Sequence changes in an antibody Fv designed against TonB

Target, protein TonB from Gammaproteobacteria (possibly a single domain): MAQRVSPAQEPRVDRAVGRERYLARLLRLIERQKSYPGAARRRNLEGRVEVSFTISCSGAVTDLQVAGGHGMLRKSARRAVQRALPLPAPPSGVKCPTRVRYRMLFELH

Starting design: VH: EVQLVESGGGLVQPGGSLRLSCAASGFTLDIYAMHWVRQATGKGLEWVSGINLFGSTTYPDSVKGRFTISRENAKNSLYLQMNSLRAGDTAVYYCARDSFLFIESLDEMDVWGQGTTVTVSS VL: DIQMTQSPSTLSASVGDRVTITCRASQSVSQFLAWYQQKPGKAPKLLIYKISNLYSGVPSRFSGSGSGTEFTLTISSLQPDDFATYYCKQSLRKETFGQGTKVEIK

Residues are numbered sequentially along each chain. Binder residues are marked VH or VL, and unmarked residues belong to TonB. All structures and differences in binding are computed, not measured.

The starting design meets two surfaces of TonB. The VH loops lie against a helix bearing Glu20, Arg21, Ala24, Leu27, Arg28 and Glu31, while CDR-H3 and the VL loops reach the strand residues Arg48, Arg101 and Arg103 and the loop residue Glu46. Each round alters the working design, meaning the best so far, and is compared with it.

1. VH S105D places a carboxylate in CDR-H3, where the serine makes no stable contact with TonB. This binder is predicted to bind about as strongly as the working design. The aspartate finds no partner either, which probably explains the lack of effect, and the change is not kept.

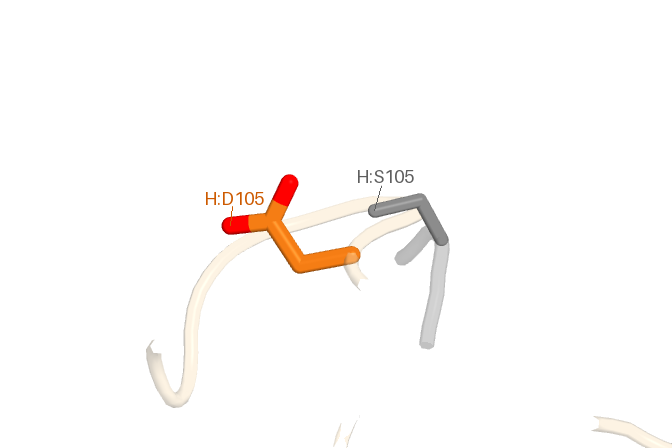
VH S105D, with the old side chain gray and the new one orange; target residues, blue in close-ups, are too distant to appear here. In every panel, a dashed line is a polar contact in that particular model; only those that persist from model to model count as bonds in the text.

2. VH F102W enlarges a CDR-H3 ring that rests against Glu20. Compared with the working design, the variant shows essentially no change in predicted affinity. The tryptophan touches Glu20, Leu23, Leu27 and Tyr102, and its backbone hydrogen-bonds to that of Arg101. These wider contacts bring no evident advantage, so the phenylalanine stays.

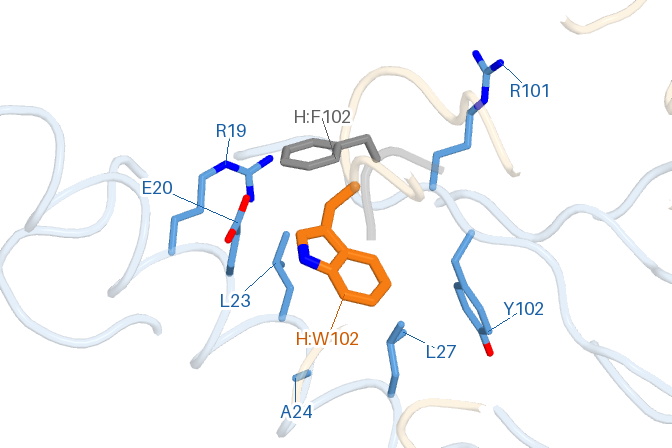
VH F102W near Glu20, Leu23, Leu27, Arg101 and Tyr102, with the old binder laid onto the new pose.

3. VH F54E replaces a CDR-H2 ring that lies across Leu27, Arg28 and Glu31 on the helix. For this variant, the modelled strength of binding falls, and the change is dropped. The binder cannot be placed reliably, so its contacts are unknown. Glutamate plausibly gives up nonpolar packing and brings a like charge toward Glu31.

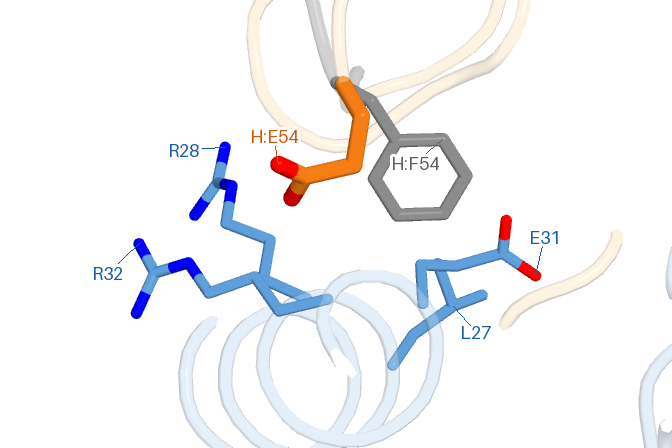
VH F54E with Leu27, Arg28, Glu31 and Arg32 of TonB.

4. VH Y32I + VH F54E combines the same glutamate with removal of a CDR-H1 tyrosine that hydrogen-bonds to Glu20. This binder is expected to bind more weakly than the working design, and neither change is kept. Its placement is again uncertain. An isoleucine side chain cannot supply that hydrogen bond, but VH F54E is unfavorable alone, so any separate cost is unresolved.

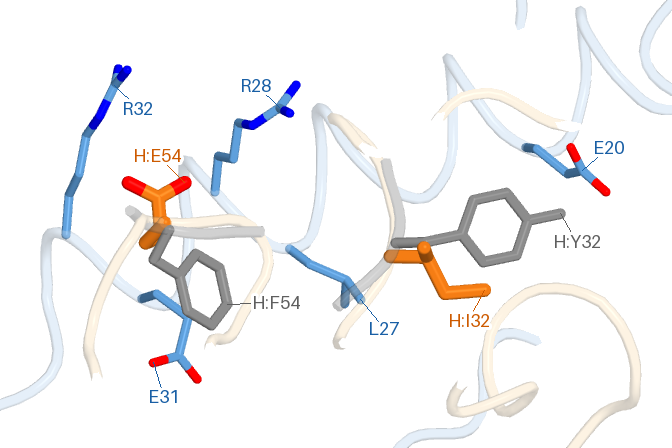
VH Y32I + VH F54E with Glu20, Leu27, Arg28, Glu31 and Arg32.

5. VH I103R + VL L92F alters both CDR3 loops. The isoleucine lies along Arg101, Tyr102 and Arg103, whereas the leucine only grazes Arg48. Relative to the working design, the binder shows a large gain in predicted affinity, and both changes are carried forward. VH Arg103 makes only slight contact with Arg19. VL Phe92 sits against Glu46, Gly47 and Gly69 and forms a backbone-to-backbone hydrogen bond with Arg48. Elsewhere, VH Ser105 now meets Arg101, VL Ser30 hydrogen-bonds to the Gly69 backbone, and VL Gln31 to Glu50. Glycines leave the backbone exposed, which may suit a flat ring, but the arginine may also help by repositioning CDR-H3. Neither change can be credited alone.

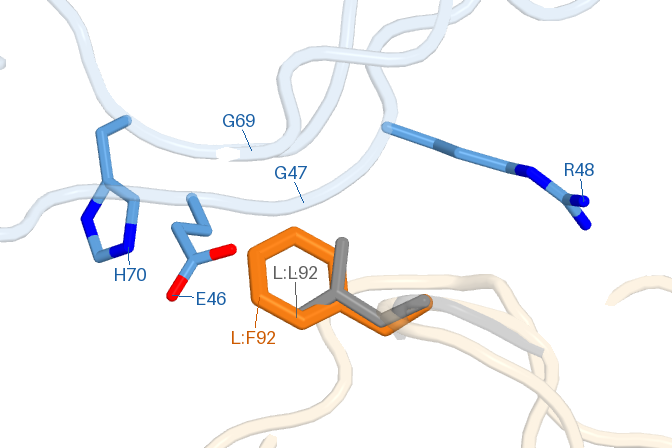
VL L92F near Glu46, Gly47, Arg48, Gly69 and His70, with the old binder laid onto the new pose.

6. VL F32Y adds a hydroxyl to a CDR-L1 ring that contacts Arg48, Val49 and Arg103. The computed strength of binding declines, and the phenylalanine is retained. The tyrosine keeps both arginines but loses Val49, and the backbone-mediated hydrogen bonds of VH Asp107 with Arg103, VL Ser30 with Gly69 and VL Phe92 with Arg48 disappear. The site may be too snug to accept the hydroxyl without displacing its neighbors.

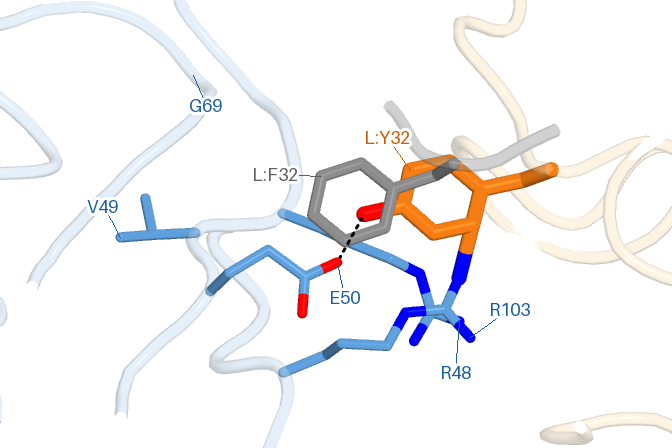
VL F32Y among Arg48, Val49, Glu50, Gly69 and Arg103.

7. VH F54W + VH S105W replaces the ring on Leu27, Arg28 and Glu31 and the serine now touching Arg101. This binder is predicted to bind more weakly than the working design and is set aside. VH Trp54 keeps Leu27 and Glu31 but loses Arg28, while VH Trp105 lies against Glu50 and Arg101. Either indole could be too bulky for its site, and the round does not separate them.

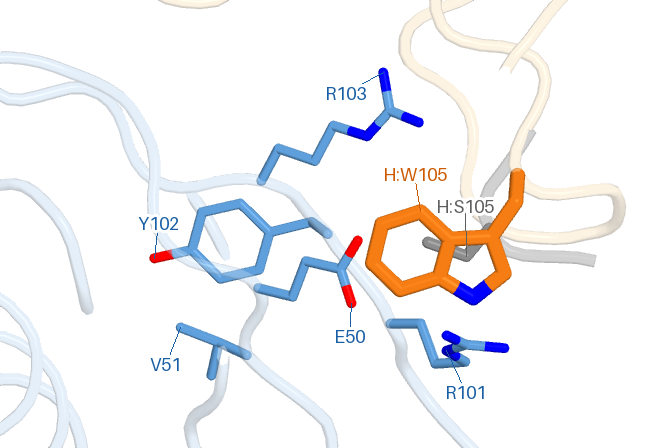
VH S105W with Glu50, Val51, Arg101, Tyr102 and Arg103.

8. VH E104D + VL S30L shortens a glutamate that just brushes Arg101 and replaces the serine bonded to the Gly69 backbone. Against the working design, the pair shows a loss of modelled affinity and is not adopted. VH Asp104 has no lasting contact, and VL Leu30 scarcely reaches Gly69. VL Phe32 loses Val49, although VH Thr58 gains contact with Glu107. Removing the serine's hydrogen bond without adding real packing is a plausible cause, though it is not isolated.

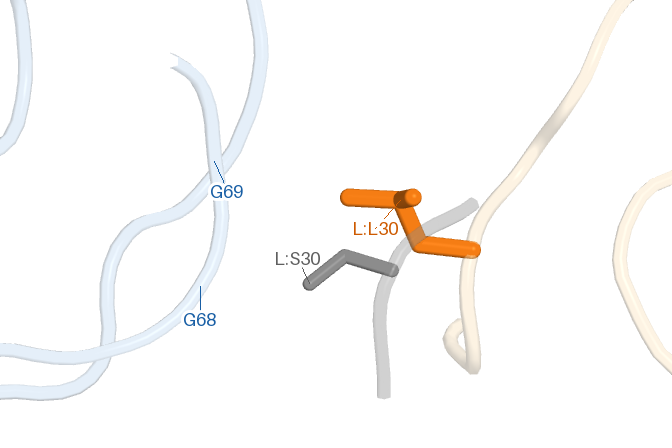
VL S30L beside Gly68 and Gly69.

9. VH S105L puts a branched nonpolar side chain in place of the serine against Arg101. For this variant, predicted binding weakens, so the serine remains. The leucine holds no stable contact. VH Leu101 gains Tyr102, but the hydrogen bonds of VH Asp107 with Arg103, VL Ser30 with Gly69 and VL Gln31 with Glu50 are lost. A larger hydrophobic group appears poorly suited to this charged stretch of strand.

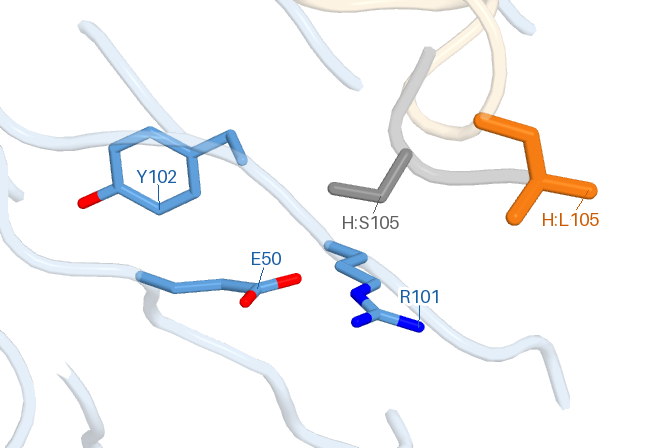
VH S105L with Glu50, Arg101 and Tyr102.

10. VH F100A + VL F92W removes a CDR-H3 ring that covers Leu23 and Leu27 and enlarges the CDR-L3 ring on Glu46, Gly47 and Gly69. This binder is computed to bind more weakly than the working design, and both phenylalanines stay. VH Ala100 has no steady partner, while VL Trp92 retains only Gly47 and loses the backbone bond to Arg48. Contacts from VH Ser105, VH Asp107 and VL Ser30 also go, although VH Thr28 now leans on Arg21 and VH Arg103 forms a salt bridge with Glu20. Lost hydrophobic packing, a poorly fitting indole, or both could be responsible.

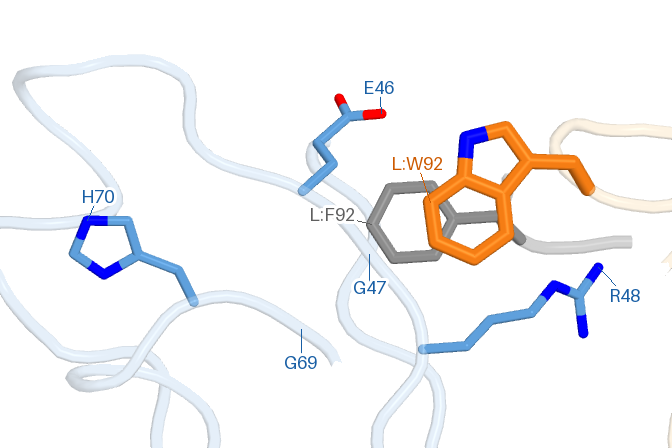
VL F92W with Glu46, Gly47, Arg48, Gly69 and His70.

11. VH D98H replaces a CDR-H3 aspartate that forms a salt bridge with TonB Arg103. In comparison to the working design, the variant shows a loss of predicted affinity and is discarded. The histidine makes no stable contact, and the hydrogen bonds from VL Ser30 and VL Gln31 are lost. VL Lys50 no longer sits near the like-charged Arg101, but this evidently does not compensate. A mostly neutral histidine probably cannot stand in for the negative charge beside Arg103.

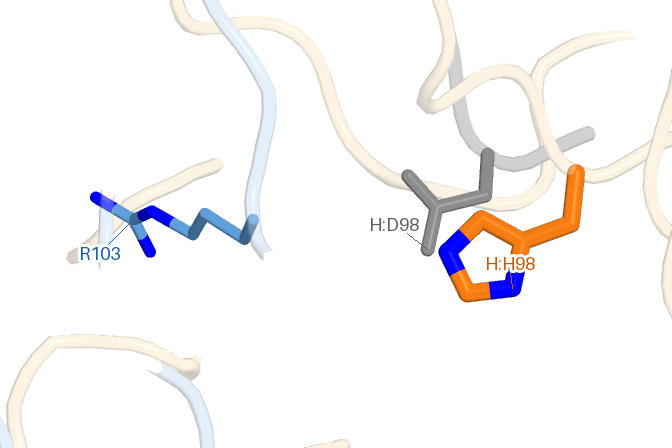
VH D98H beside Arg103 of TonB.

12. VH T58S removes a methyl group from a CDR-H2 residue in marginal contact with Glu107. For this variant, the predicted strength of binding grows, and it becomes the working design. The serine touches Glu107 just as lightly, so the contacts do not explain the gain.

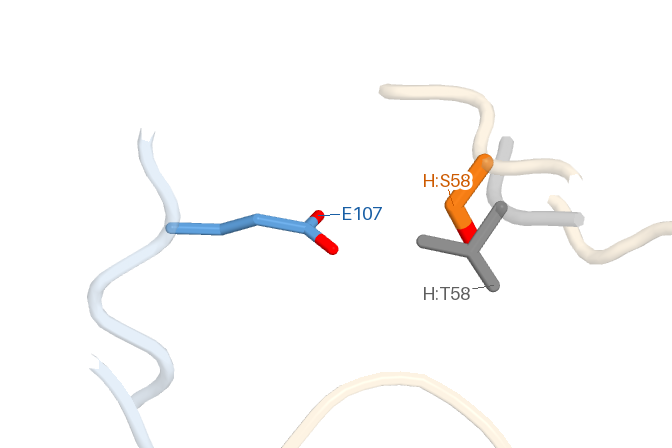
VH T58S beside Glu107.

13. VH F54H substitutes a smaller, polar ring for the phenylalanine on Leu27, Arg28 and Glu31. This binder is expected to bind more weakly than the working design and is not kept. Histidine touches the same residues, so the difference probably lies in the quality of the packing. A phenyl ring should better match the leucine and the aliphatic stems of the arginine and glutamate.

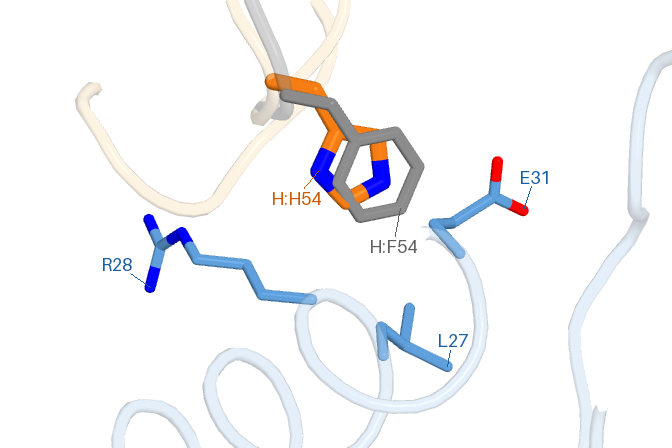
VH F54H with Leu27, Arg28 and Glu31.

14. VL S30Y introduces an aromatic ring where the serine, in the current working design, only skims Gly68 and Gly69. Compared with that design, the binder shows a gain in computed affinity, and the change is carried forward. The tyrosine rests on both glycines. VH Ser58 gains a hydrogen bond to Glu107, while VL Phe92 loses Glu46. A flat ring probably covers this exposed backbone in a way that the branched leucine of round 8 does not.

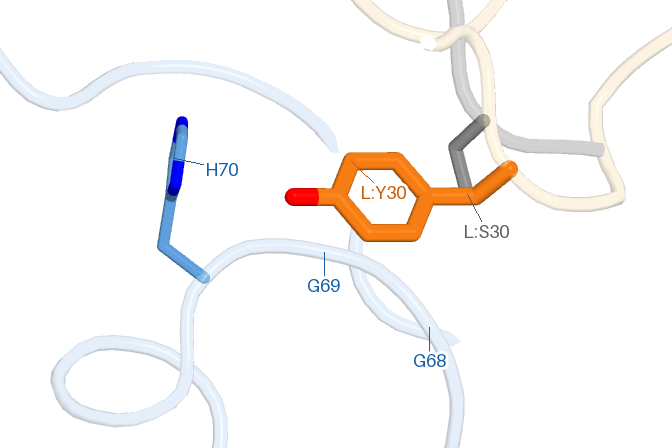
VL S30Y with Gly68, Gly69 and His70.

15. VH L106I shifts the branch point of a CDR-H3 side chain that has no consistent contact with TonB. The modelled strength of binding stays about the same. The isoleucine only just reaches Arg103, which suggests that the position is peripheral, and the leucine is retained.

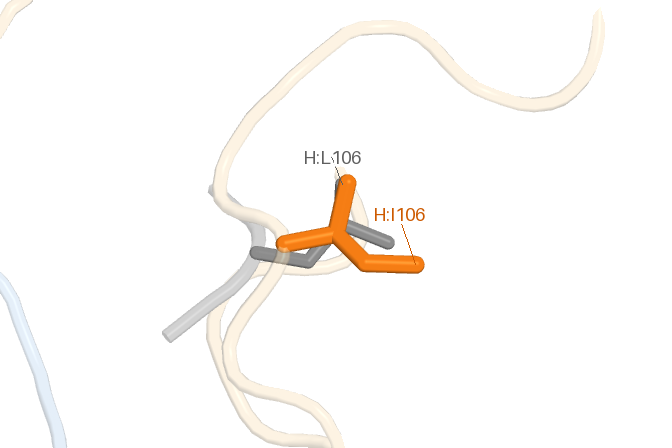
VH L106I, with no target residue near enough to be drawn.

16. VH E104D + VH S105D alters a glutamate that now has no stable partner and a serine that both touches and hydrogen-bonds to Arg101. This binder is predicted to bind about as strongly as the working design, which stays as it is. VH Asp104 remains unengaged, while VH Asp105 lies against Arg101 and forms a salt bridge with it. VH Asp98 gains a salt bridge with Arg103, but VH Ile31 loses its packing against Arg21, as does VL Lys50 against Glu50. The gains and losses may roughly cancel.

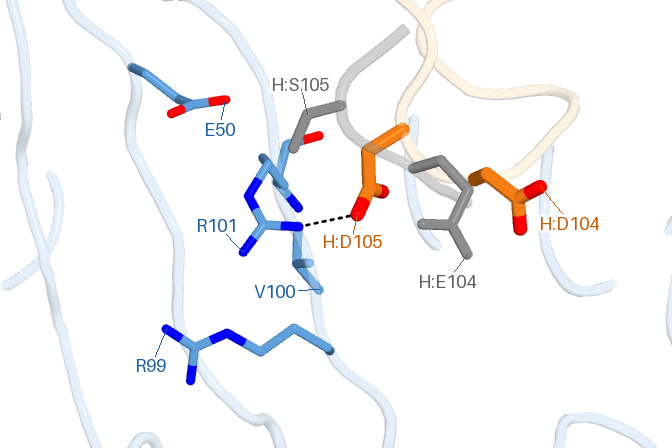
VH E104D + VH S105D with Glu50, Arg99, Val100 and Arg101.

17. VH S105D alone repeats the change of round 1, now at a serine hydrogen-bonded to Arg101. Relative to the working design, it shows no appreciable change in predicted affinity and is not adopted. The aspartate keeps the packing and forms a salt bridge with Arg101, but it also lies near the like-charged Glu50. VL Lys50 loses its packing on Glu50, and VH Leu53 gains a backbone hydrogen bond to Arg28. The salt bridge may simply trade one polar interaction for another. The similar outcome in round 16 suggests that VH E104D matters little here.

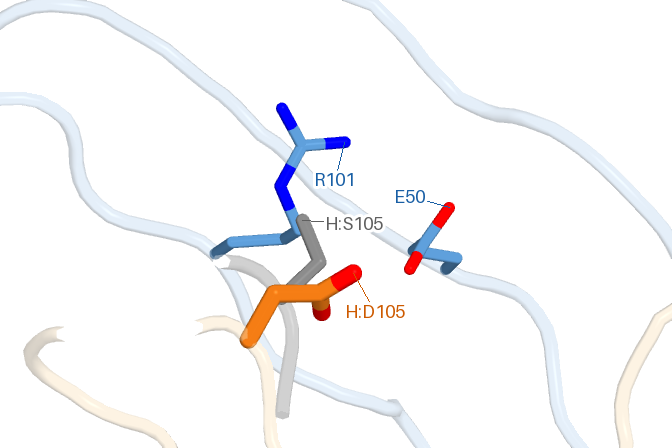
VH S105D with Glu50 and Arg101.

18. VL K94R exchanges basic side chains in CDR-L3, where the lysine makes glancing contact with Arg48 and Glu107. For this variant, the computed strength of binding persists at about the same level, and the lysine stays. The arginine forms a salt bridge with Glu107, while VL Lys50 again loses its packing against Glu50. That loss, or the cost of desolvating the new pair, may offset the bridge.

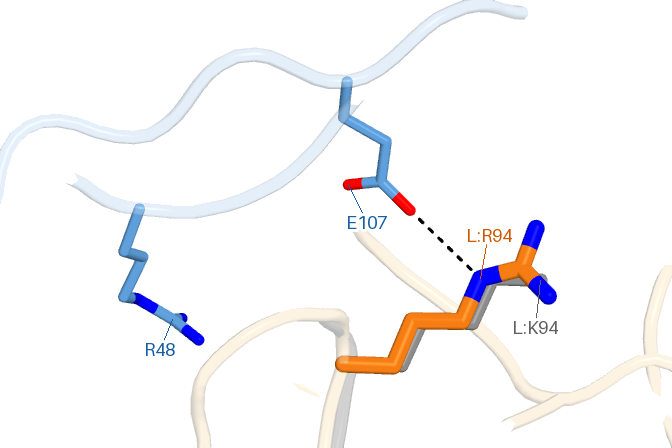
VL K94R with Arg48 and Glu107.

The best design overall is that of round 14, which carries VH T58S + VH I103R + VL S30Y + VL L92F. It is predicted to bind far more strongly than the starting design, and its interface is modelled with confidence.

Final design: VH: EVQLVESGGGLVQPGGSLRLSCAASGFTLDIYAMHWVRQATGKGLEWVSGINLFGSTSYPDSVKGRFTISRENAKNSLYLQMNSLRAGDTAVYYCARDSFLFRESLDEMDVWGQGTTVTVSS VL: DIQMTQSPSTLSASVGDRVTITCRASQSVYQFLAWYQQKPGKAPKLLIYKISNLYSGVPSRFSGSGSGTEFTLTISSLQPDDFATYYCKQSFRKETFGQGTKVEIK

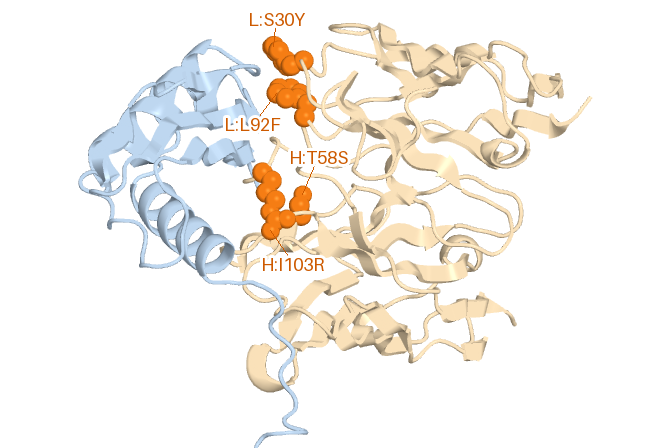
The final complex, with TonB pale blue, the binder pale orange and the side chains that differ from the start as orange spheres.

On the TonB helix, the predictions favor nonpolar rings. Phenylalanine at VH 54 spans Leu27, Arg28 and Glu31 and is preferred to glutamate or histidine. VH Phe100 covers Leu23, Ala24 and Leu27, and VH Phe102 meets Leu23 and Val100. Beside them, VH Thr28, VH Asp30 and VH Tyr32 supply polar partners for Arg21 and Glu20.

On the glycine-containing loops, the predictions favor flat aromatic side chains: tyrosine at VL 30 over Gly68 and Gly69, and phenylalanine at VL 92 over Gly47 and Gly69, although the latter's benefit is seen only together with VH I103R. On the strands, they favor phenylalanine over tyrosine at VL 32, an acid at VH 98, and a small polar residue, serine or aspartate, at VH 105. VH Glu108 and VL Glu95 pair with Arg103 and Arg48. Serine is preferred to threonine at VH 58, for no clear structural reason.

The predictions argue against leucine at VH 105 and, less certainly because they occur only in paired changes, against tryptophan at VH 54, VH 105 or VL 92, alanine at VH 100 and leucine at VL 30. Added salt bridges to Arg101 or Glu107 bring no predicted gain. The favored binder fits rings of suitable size to the helix and loops while preserving the backbone hydrogen bonds to Arg48 and Arg103.